Engineer: The target is methylated-DNA--protein-cysteine methyltransferase, a DNA repair enzyme from Psychrobacter. The site spans several helices and neighboring loops, and the binder is a nanobody.

Target sequence: MIVTKVALSDITNDNPPLSSDAALVLASHTVGGTAKLIWCNWLAADECWQDKIKLKALAKHYKLDEPLDSSGLKFVPLEQLDANDSEQQLLLTAVAQMQEYLQGRRQDFDLPLDVSLGTPFQQQVWQALLDINHGETISYKTLAECVNNPKGYRAVANANGKNPLSIIIPCHRVIASDGKLGGYTGGLDKKEHLLALECIKVNP

Starting binder: QLQLVESGGGLVQAGGSLRLSCTASGSVTLEGWFRQGPGKEREFVAVILVLVGRAYYVDSVKGRFTISRDNAKNTLYLQMNSLKSEDTAVYYCAAIAVDSASDWYWGKGTRVTVSS

In silico complex, binder last:
Amino acid sequence: MIVTKVALSDITNDNPPLSSDAALVLASHTVGGTAKLIWCNWLAADECWQDKIKLKALAKHYKLDEPLDSSGLKFVPLEQLDANDSEQQLLLTAVAQMQEYLQGRRQDFDLPLDVSLGTPFQQQVWQALLDINHGETISYKTLAECVNNPKGYRAVANANGKNPLSIIIPCHRVIASDGKLGGYTGGLDKKEHLLALECIKVNP
Amino acid sequence: QLQLVESGGGLVQAGGSLRLSCTASGSVTLEGWFRQGPGKEREFVAVILVLVGRAYYVDSVKGRFTISRDNAKNTLYLQMNSLKSEDTAVYYCAAIAVDSASDWYWGKGTRVTVSS
């Protein structure tokens, strides 16, 4: 399992950038002999990347050996990623696609994902999110209907908020039925920025 | 298929300078230099995020090597100054194409030999 961090200012030309101290933490792991992206989430300047990755849950799910720092998990700075290693190459590919998306040149991500850490219900919700096109939104009500739980607004909102792959799985494209933003785990300023990037207007 | 053609390798004395070039046949989003020394594995040297122009370097070349890009010529450069014998390697250009999201493309490499 490889973890890296990229400052948003390093992959955008926005001047000023939205939240100049924002960063993304990405993780890759080999699943069934193939490198998969398993984590992408916002990180504030005062946060530890270890806290955002939920190391205990990841270690248990992927059966990483203890201690984690010596046998199963490695932090590699973006500039030290080795393109000859499949897990590290995938992280470089993910950052390149993220750069294109944040510059308005990419609408969809083409990355091998593993979301098996999620419950079956969470995975169903995240798959429904992947079907929302760039520049479009659905309501939490519509999301609940898509997963055959039409009265389960709180359950789909919770699963939406537990998205392991922010931006790549487009949970920011789910808004309230009245057209207001709703919640966003990375903060509403990021959600507003992503929706504006996709040319989506929302109600204040 | 994205094609990458390196040039500018050669023999140079320690303390000397050399400039490598890499011309890409198509649009790229990430582009960089890697090297493989005799009996060693290929290692990262420098990368540039093409759209934003931000560059990253391995610590051993910081202050000596400069990566840059001429976007009009679709050409990547590596300016190598204060060369050392440990810089002796085959240097590879590598890139991710804008329209081929998951594939890394590699050049054939150009040899740099630093003599004492």

Analyst: Numbering runs sequentially along each chain, without an antibody scheme. All structures and binding effects here are computed, and would need experiments to confirm them.

Engineer: Does changing the binder's tyrosine 56 to histidine sacrifice binding strength?

Analyst: Yes, predicted strength drops. Tyr56 hydrogen-bonds to the target's Asp10 and rests against Leu78 and Glu79. Histidine yields no reliable pose, perhaps because its smaller ring covers that patch poorly.

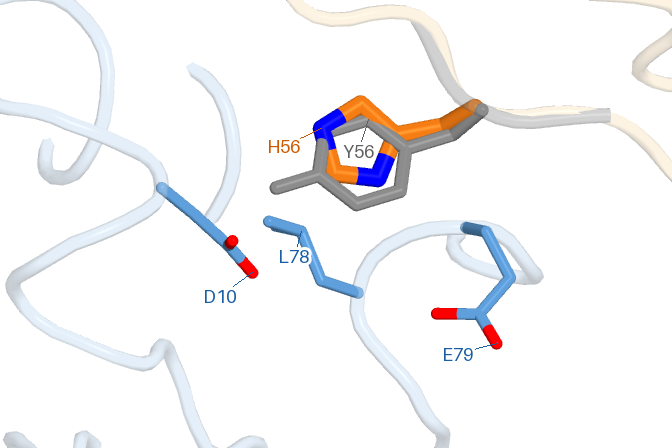
Tyrosine 56 (gray) to histidine (orange), overlaid on the earlier pose, with target Asp10, Leu78 and Glu79 in blue. Dashes in these pictures mark polar contacts in a single prediction; the text goes by what most predictions agree on, which may be fewer bonds.

Engineer: Should serine 102 to glutamate bind worse than the best design so far?

Analyst: Yes, it is predicted to bind far worse. Ser102 grazes the target's Thr93, Gln97 and Asp110. With glutamate, the binder's placement becomes uncertain, possibly through repulsion from Asp110.

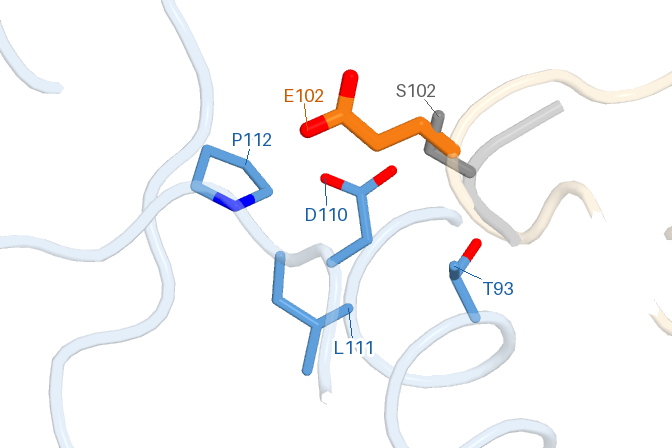
Serine 102 to glutamate, with target Thr93, Asp110, Leu111 and Pro112.

Engineer: With valine 28 to alanine and aspartate 99 to asparagine, is the binder less sticky?

Analyst: No, it is predicted to be much stickier, and both changes carry forward. Position 28 has no steady contact before or after, while Asn99 now brushes the target's Asp110. Binder Thr29 and Leu49 settle against target Ala96, although backbone hydrogen bonds to target Gln99 are lost. Removing a negative charge near Asp110 may help, but neither change can be credited alone.

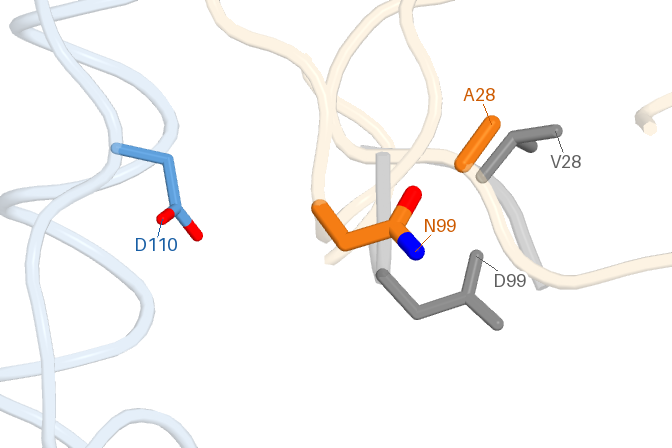
Valine 28 to alanine and aspartate 99 to asparagine, with the old binder overlaid on the new pose and target Asp110 shown.

Engineer: What is the effect of arginine 54 to leucine plus serine 102 to threonine?

Analyst: Neutral, by prediction, so neither is kept. Leu54 gives up arginine's salt bridge and hydrogen bond to target Asp10. Thr102, like serine, only skims the target, while binder Ala101 gains a backbone hydrogen bond to target Gln89. The two changes could offset each other, or both matter little.

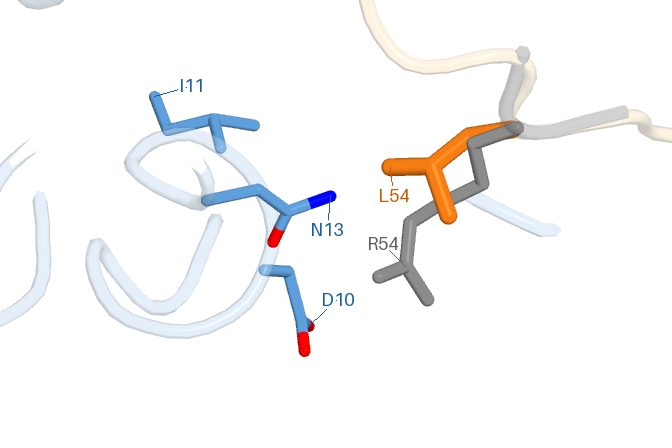
Arginine 54 to leucine, with target Asp10, Ile11 and Asn13.

Engineer: Does the design with isoleucine 96 to threonine and serine 102 to tryptophan lose affinity?

Analyst: Yes, predicted affinity falls sharply. Both original residues lightly touch target Gln89, and Ile96 also reaches Thr93. The new design has no dependable pose. Tryptophan may crowd the interface, or threonine may remove useful nonpolar surface, but their effects cannot be separated.

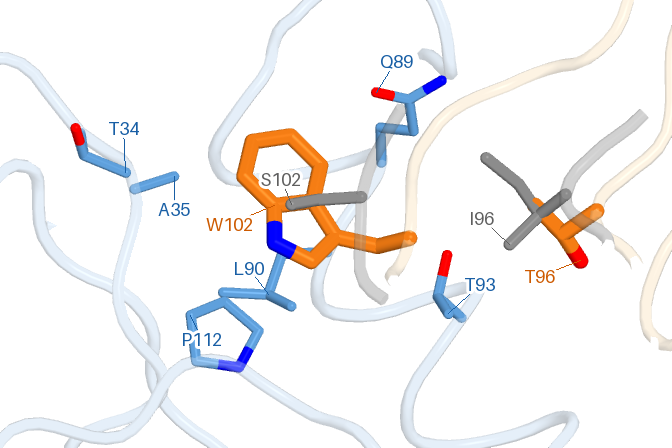
Isoleucine 96 to threonine and serine 102 to tryptophan, with target Gln89, Leu90, Thr93 and Pro112.

Engineer: Does serine 100 to isoleucine sacrifice binding strength?

Analyst: Yes, the predicted loss is large. Serine grazes target Gln97 and Asp110, and isoleucine only Asp110. That small difference does not explain the result.

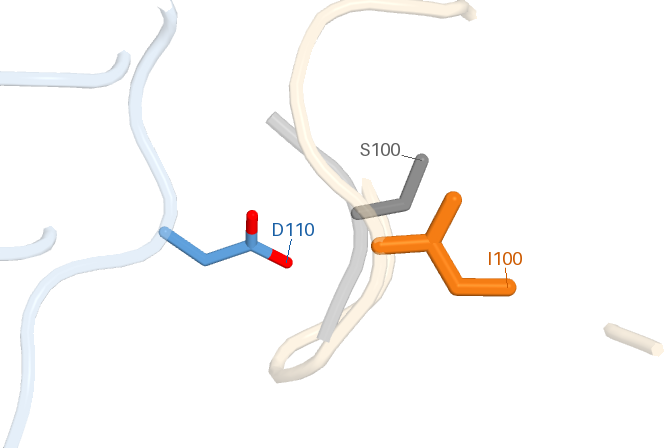
Serine 100 to isoleucine, with target Asp110.

Engineer: Should leucine 51 to glutamine bind worse than the best design so far?

Analyst: Yes, far worse binding is expected, with no trustworthy pose. Leu51 nestles against target Gln99, Glu100, Gln103 and Arg105. These residues have polar tips, but their hydrocarbon stems probably favor a nonpolar partner.

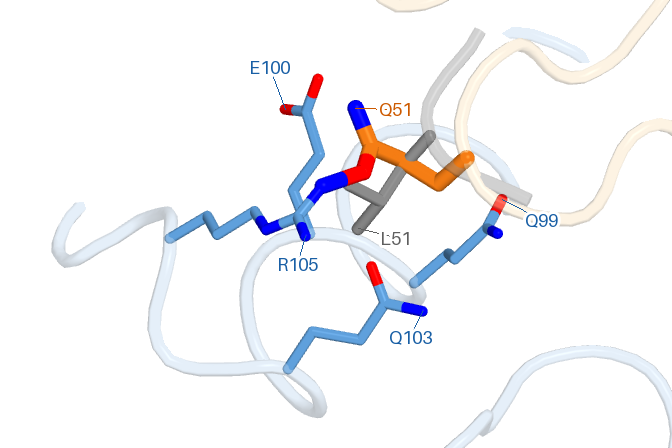
Leucine 51 to glutamine, with target Gln99, Glu100, Gln103 and Arg105.

Engineer: With arginine 54 to tyrosine, does the binder become less sticky?

Analyst: Yes, much less sticky in the prediction. Tyrosine still lies against target Asp10 and bonds to its backbone, but the salt bridge goes, as does binder Val52's backbone hydrogen bond to target Gln99. The design containing Leu54 tolerates losing that bridge, so the bulky ring may be the problem.

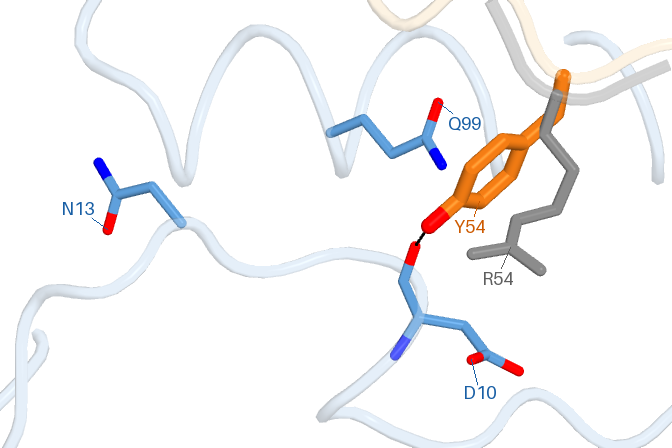
Arginine 54 to tyrosine, with target Asp10, Asn13 and Gln99.

Engineer: What is the effect of tyrosine 56 to serine on binding?

Analyst: Strongly negative, as computed. In the best design so far, Tyr56 leans on target Leu78, Glu79 and Leu92, and serine leaves the pose unresolved. Together with the histidine result, this suggests the patch needs a large, partly nonpolar side chain.

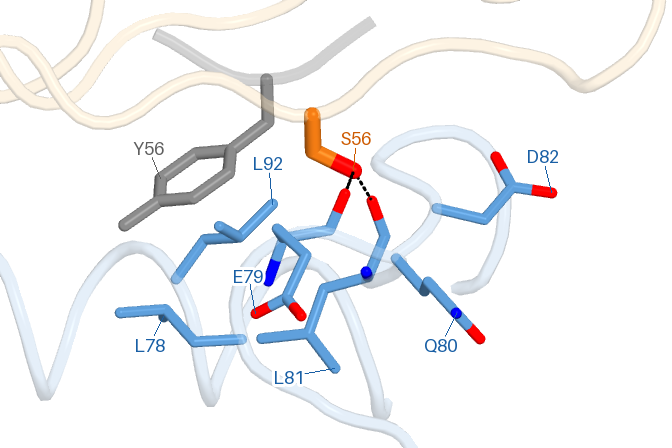
Tyrosine 56 to serine, with target Leu78, Glu79 and Leu92.

Engineer: Does the leucine 51 to phenylalanine design lose affinity?

Analyst: No, predicted affinity is preserved, and leucine stays. Phenylalanine retains contact with target Glu100, Gln103 and Arg105, though not Gln99, amid gains and losses elsewhere. That fits a preference for nonpolar side chains here.

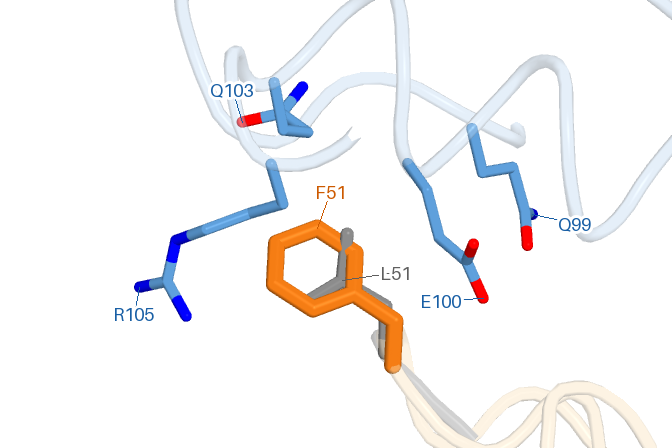
Leucine 51 to phenylalanine, with target Gln99, Glu100, Gln103 and Arg105.

Engineer: Does valine 98 to proline sacrifice binding strength?

Analyst: No, predicted strength improves, and proline is kept. Both residues make a backbone hydrogen bond to target Arg106. Binder Ile96 now meets target Gln89, and Ala101 bonds to it, although binder Leu30 and Val52 each lose an interaction. Proline restricts backbone rotation and may hold this loop in a suitable shape.

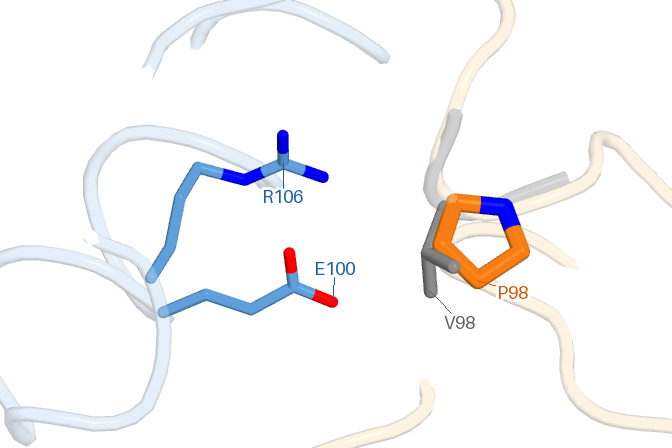
Valine 98 to proline, with target Glu100 and Arg106.

Engineer: Should valine 52 to aspartate bind worse than the best design so far?

Analyst: No, it is expected to bind better, so this change carries forward too. Valine simply rests on target Gln99, whereas aspartate hydrogen-bonds to it. A carboxylate is a good acceptor, so that bond plausibly explains the gain.

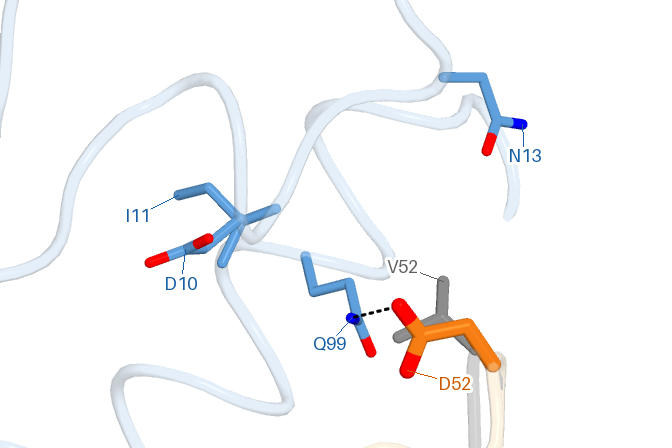
Valine 52 to aspartate, with target Asp10, Ile11, Asn13 and Gln99.

Engineer: With arginine 54 to leucine by itself, is the binder less sticky?

Analyst: No, it is modelled as about equally sticky, and arginine stays. Leucine only brushes target Asp10, Ile11 and Gln99, while binder Leu49 and Ile96 gain contact with target Val95 and Gln89, respectively. The salt bridge to Asp10 therefore looks dispensable.

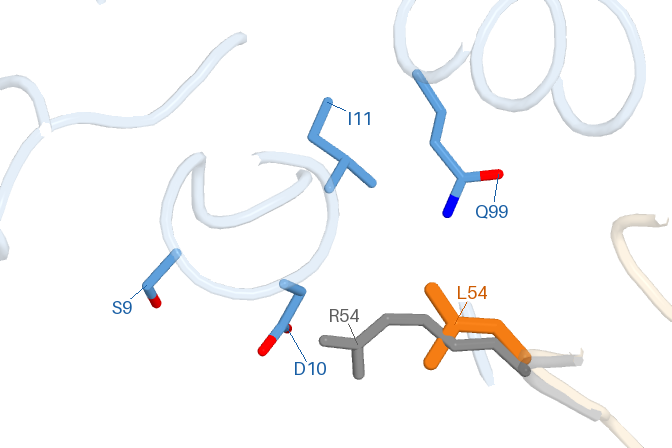
Arginine 54 to leucine, with target Ser9, Asp10, Ile11 and Gln99.

Engineer: What is the effect of alanine 101 to tyrosine?

Analyst: Negative, by prediction. Tyrosine keeps alanine's backbone hydrogen bonds to target Gln89 and Thr93 and its contact with Leu111 and Pro112, and adds Leu90 and Asp110. The contacts do not explain the decline, though accommodating the ring might strain the loop.

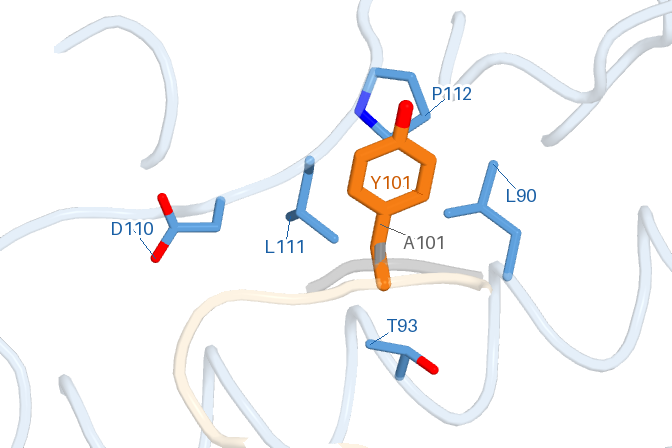
Alanine 101 to tyrosine, with target Leu90, Thr93, Asp110, Leu111 and Pro112.

Engineer: Does the leucine 51 to histidine design lose affinity?

Analyst: Yes, it loses a great deal of predicted affinity. Histidine gains a hydrogen bond to target Glu100 but gives up leucine's packing against Gln99 and Gln103. As with glutamine, a polar group seems a poor substitute for nonpolar surface.

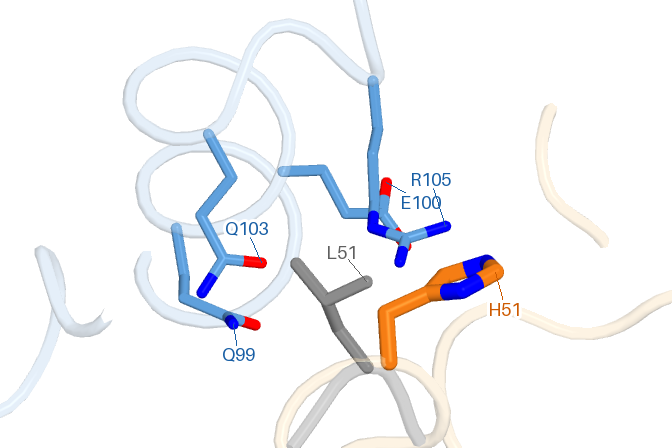
Leucine 51 to histidine, with target Gln99, Glu100, Gln103 and Arg105.

Engineer: Does serine 100 to histidine sacrifice binding strength?

Analyst: No, computed strength holds about level, and serine stays. Where serine makes only glancing contact, His100 forms a backbone hydrogen bond to target Asp110. However, binder Ala101 loses its bond to target Thr93 and its contact with Pro112, which may cancel the gain. Size alone thus seems not to explain the isoleucine result.

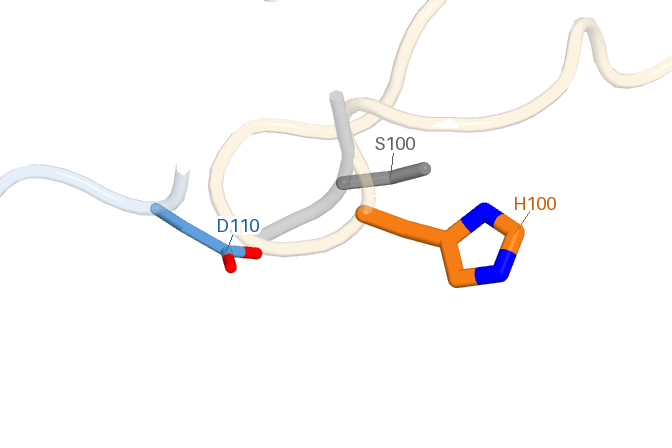
Serine 100 to histidine, with target Asp110.

Engineer: Which design is best overall?

Analyst: The one combining valine 28 to alanine, valine 52 to aspartate, valine 98 to proline and aspartate 99 to asparagine. It is predicted to bind far better than the start, with a confidently modelled interface.

Its sequence: QLQLVESGGGLVQAGGSLRLSCTASGSATLEGWFRQGPGKEREFVAVILVLDGRAYYVDSVKGRFTISRDNAKNTLYLQMNSLKSEDTAVYYCAAIAPNSASDWYWGKGTRVTVSS

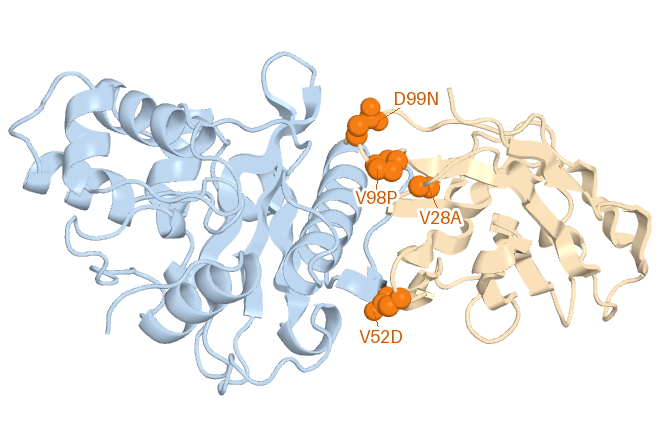
The final complex, with the target pale blue, the binder pale orange and the changed side chains as orange spheres.

Engineer: What does this target want from a binder?

Analyst: The predictions favor leucine or phenylalanine at binder position 51, against target Glu100, Gln103 and Arg105, and tyrosine at 56, over target Leu78 and Glu79. They favor Asp52 as a hydrogen-bond partner for target Gln99, Pro98 beside target Arg106, and a small Ala101 whose backbone bonds to target Gln89 and Thr93. Binder Ala28 and Asn99 are supported only as a pair, and position 54 accepts arginine or leucine.

In the binder, the predictions disfavor polar replacements at 51, smaller polar ones at 56, tyrosine at 54 or 101, isoleucine at 100, glutamate at 102, and Thr96 combined with Trp102. An added contact or hydrogen bond does not by itself ensure better predicted binding.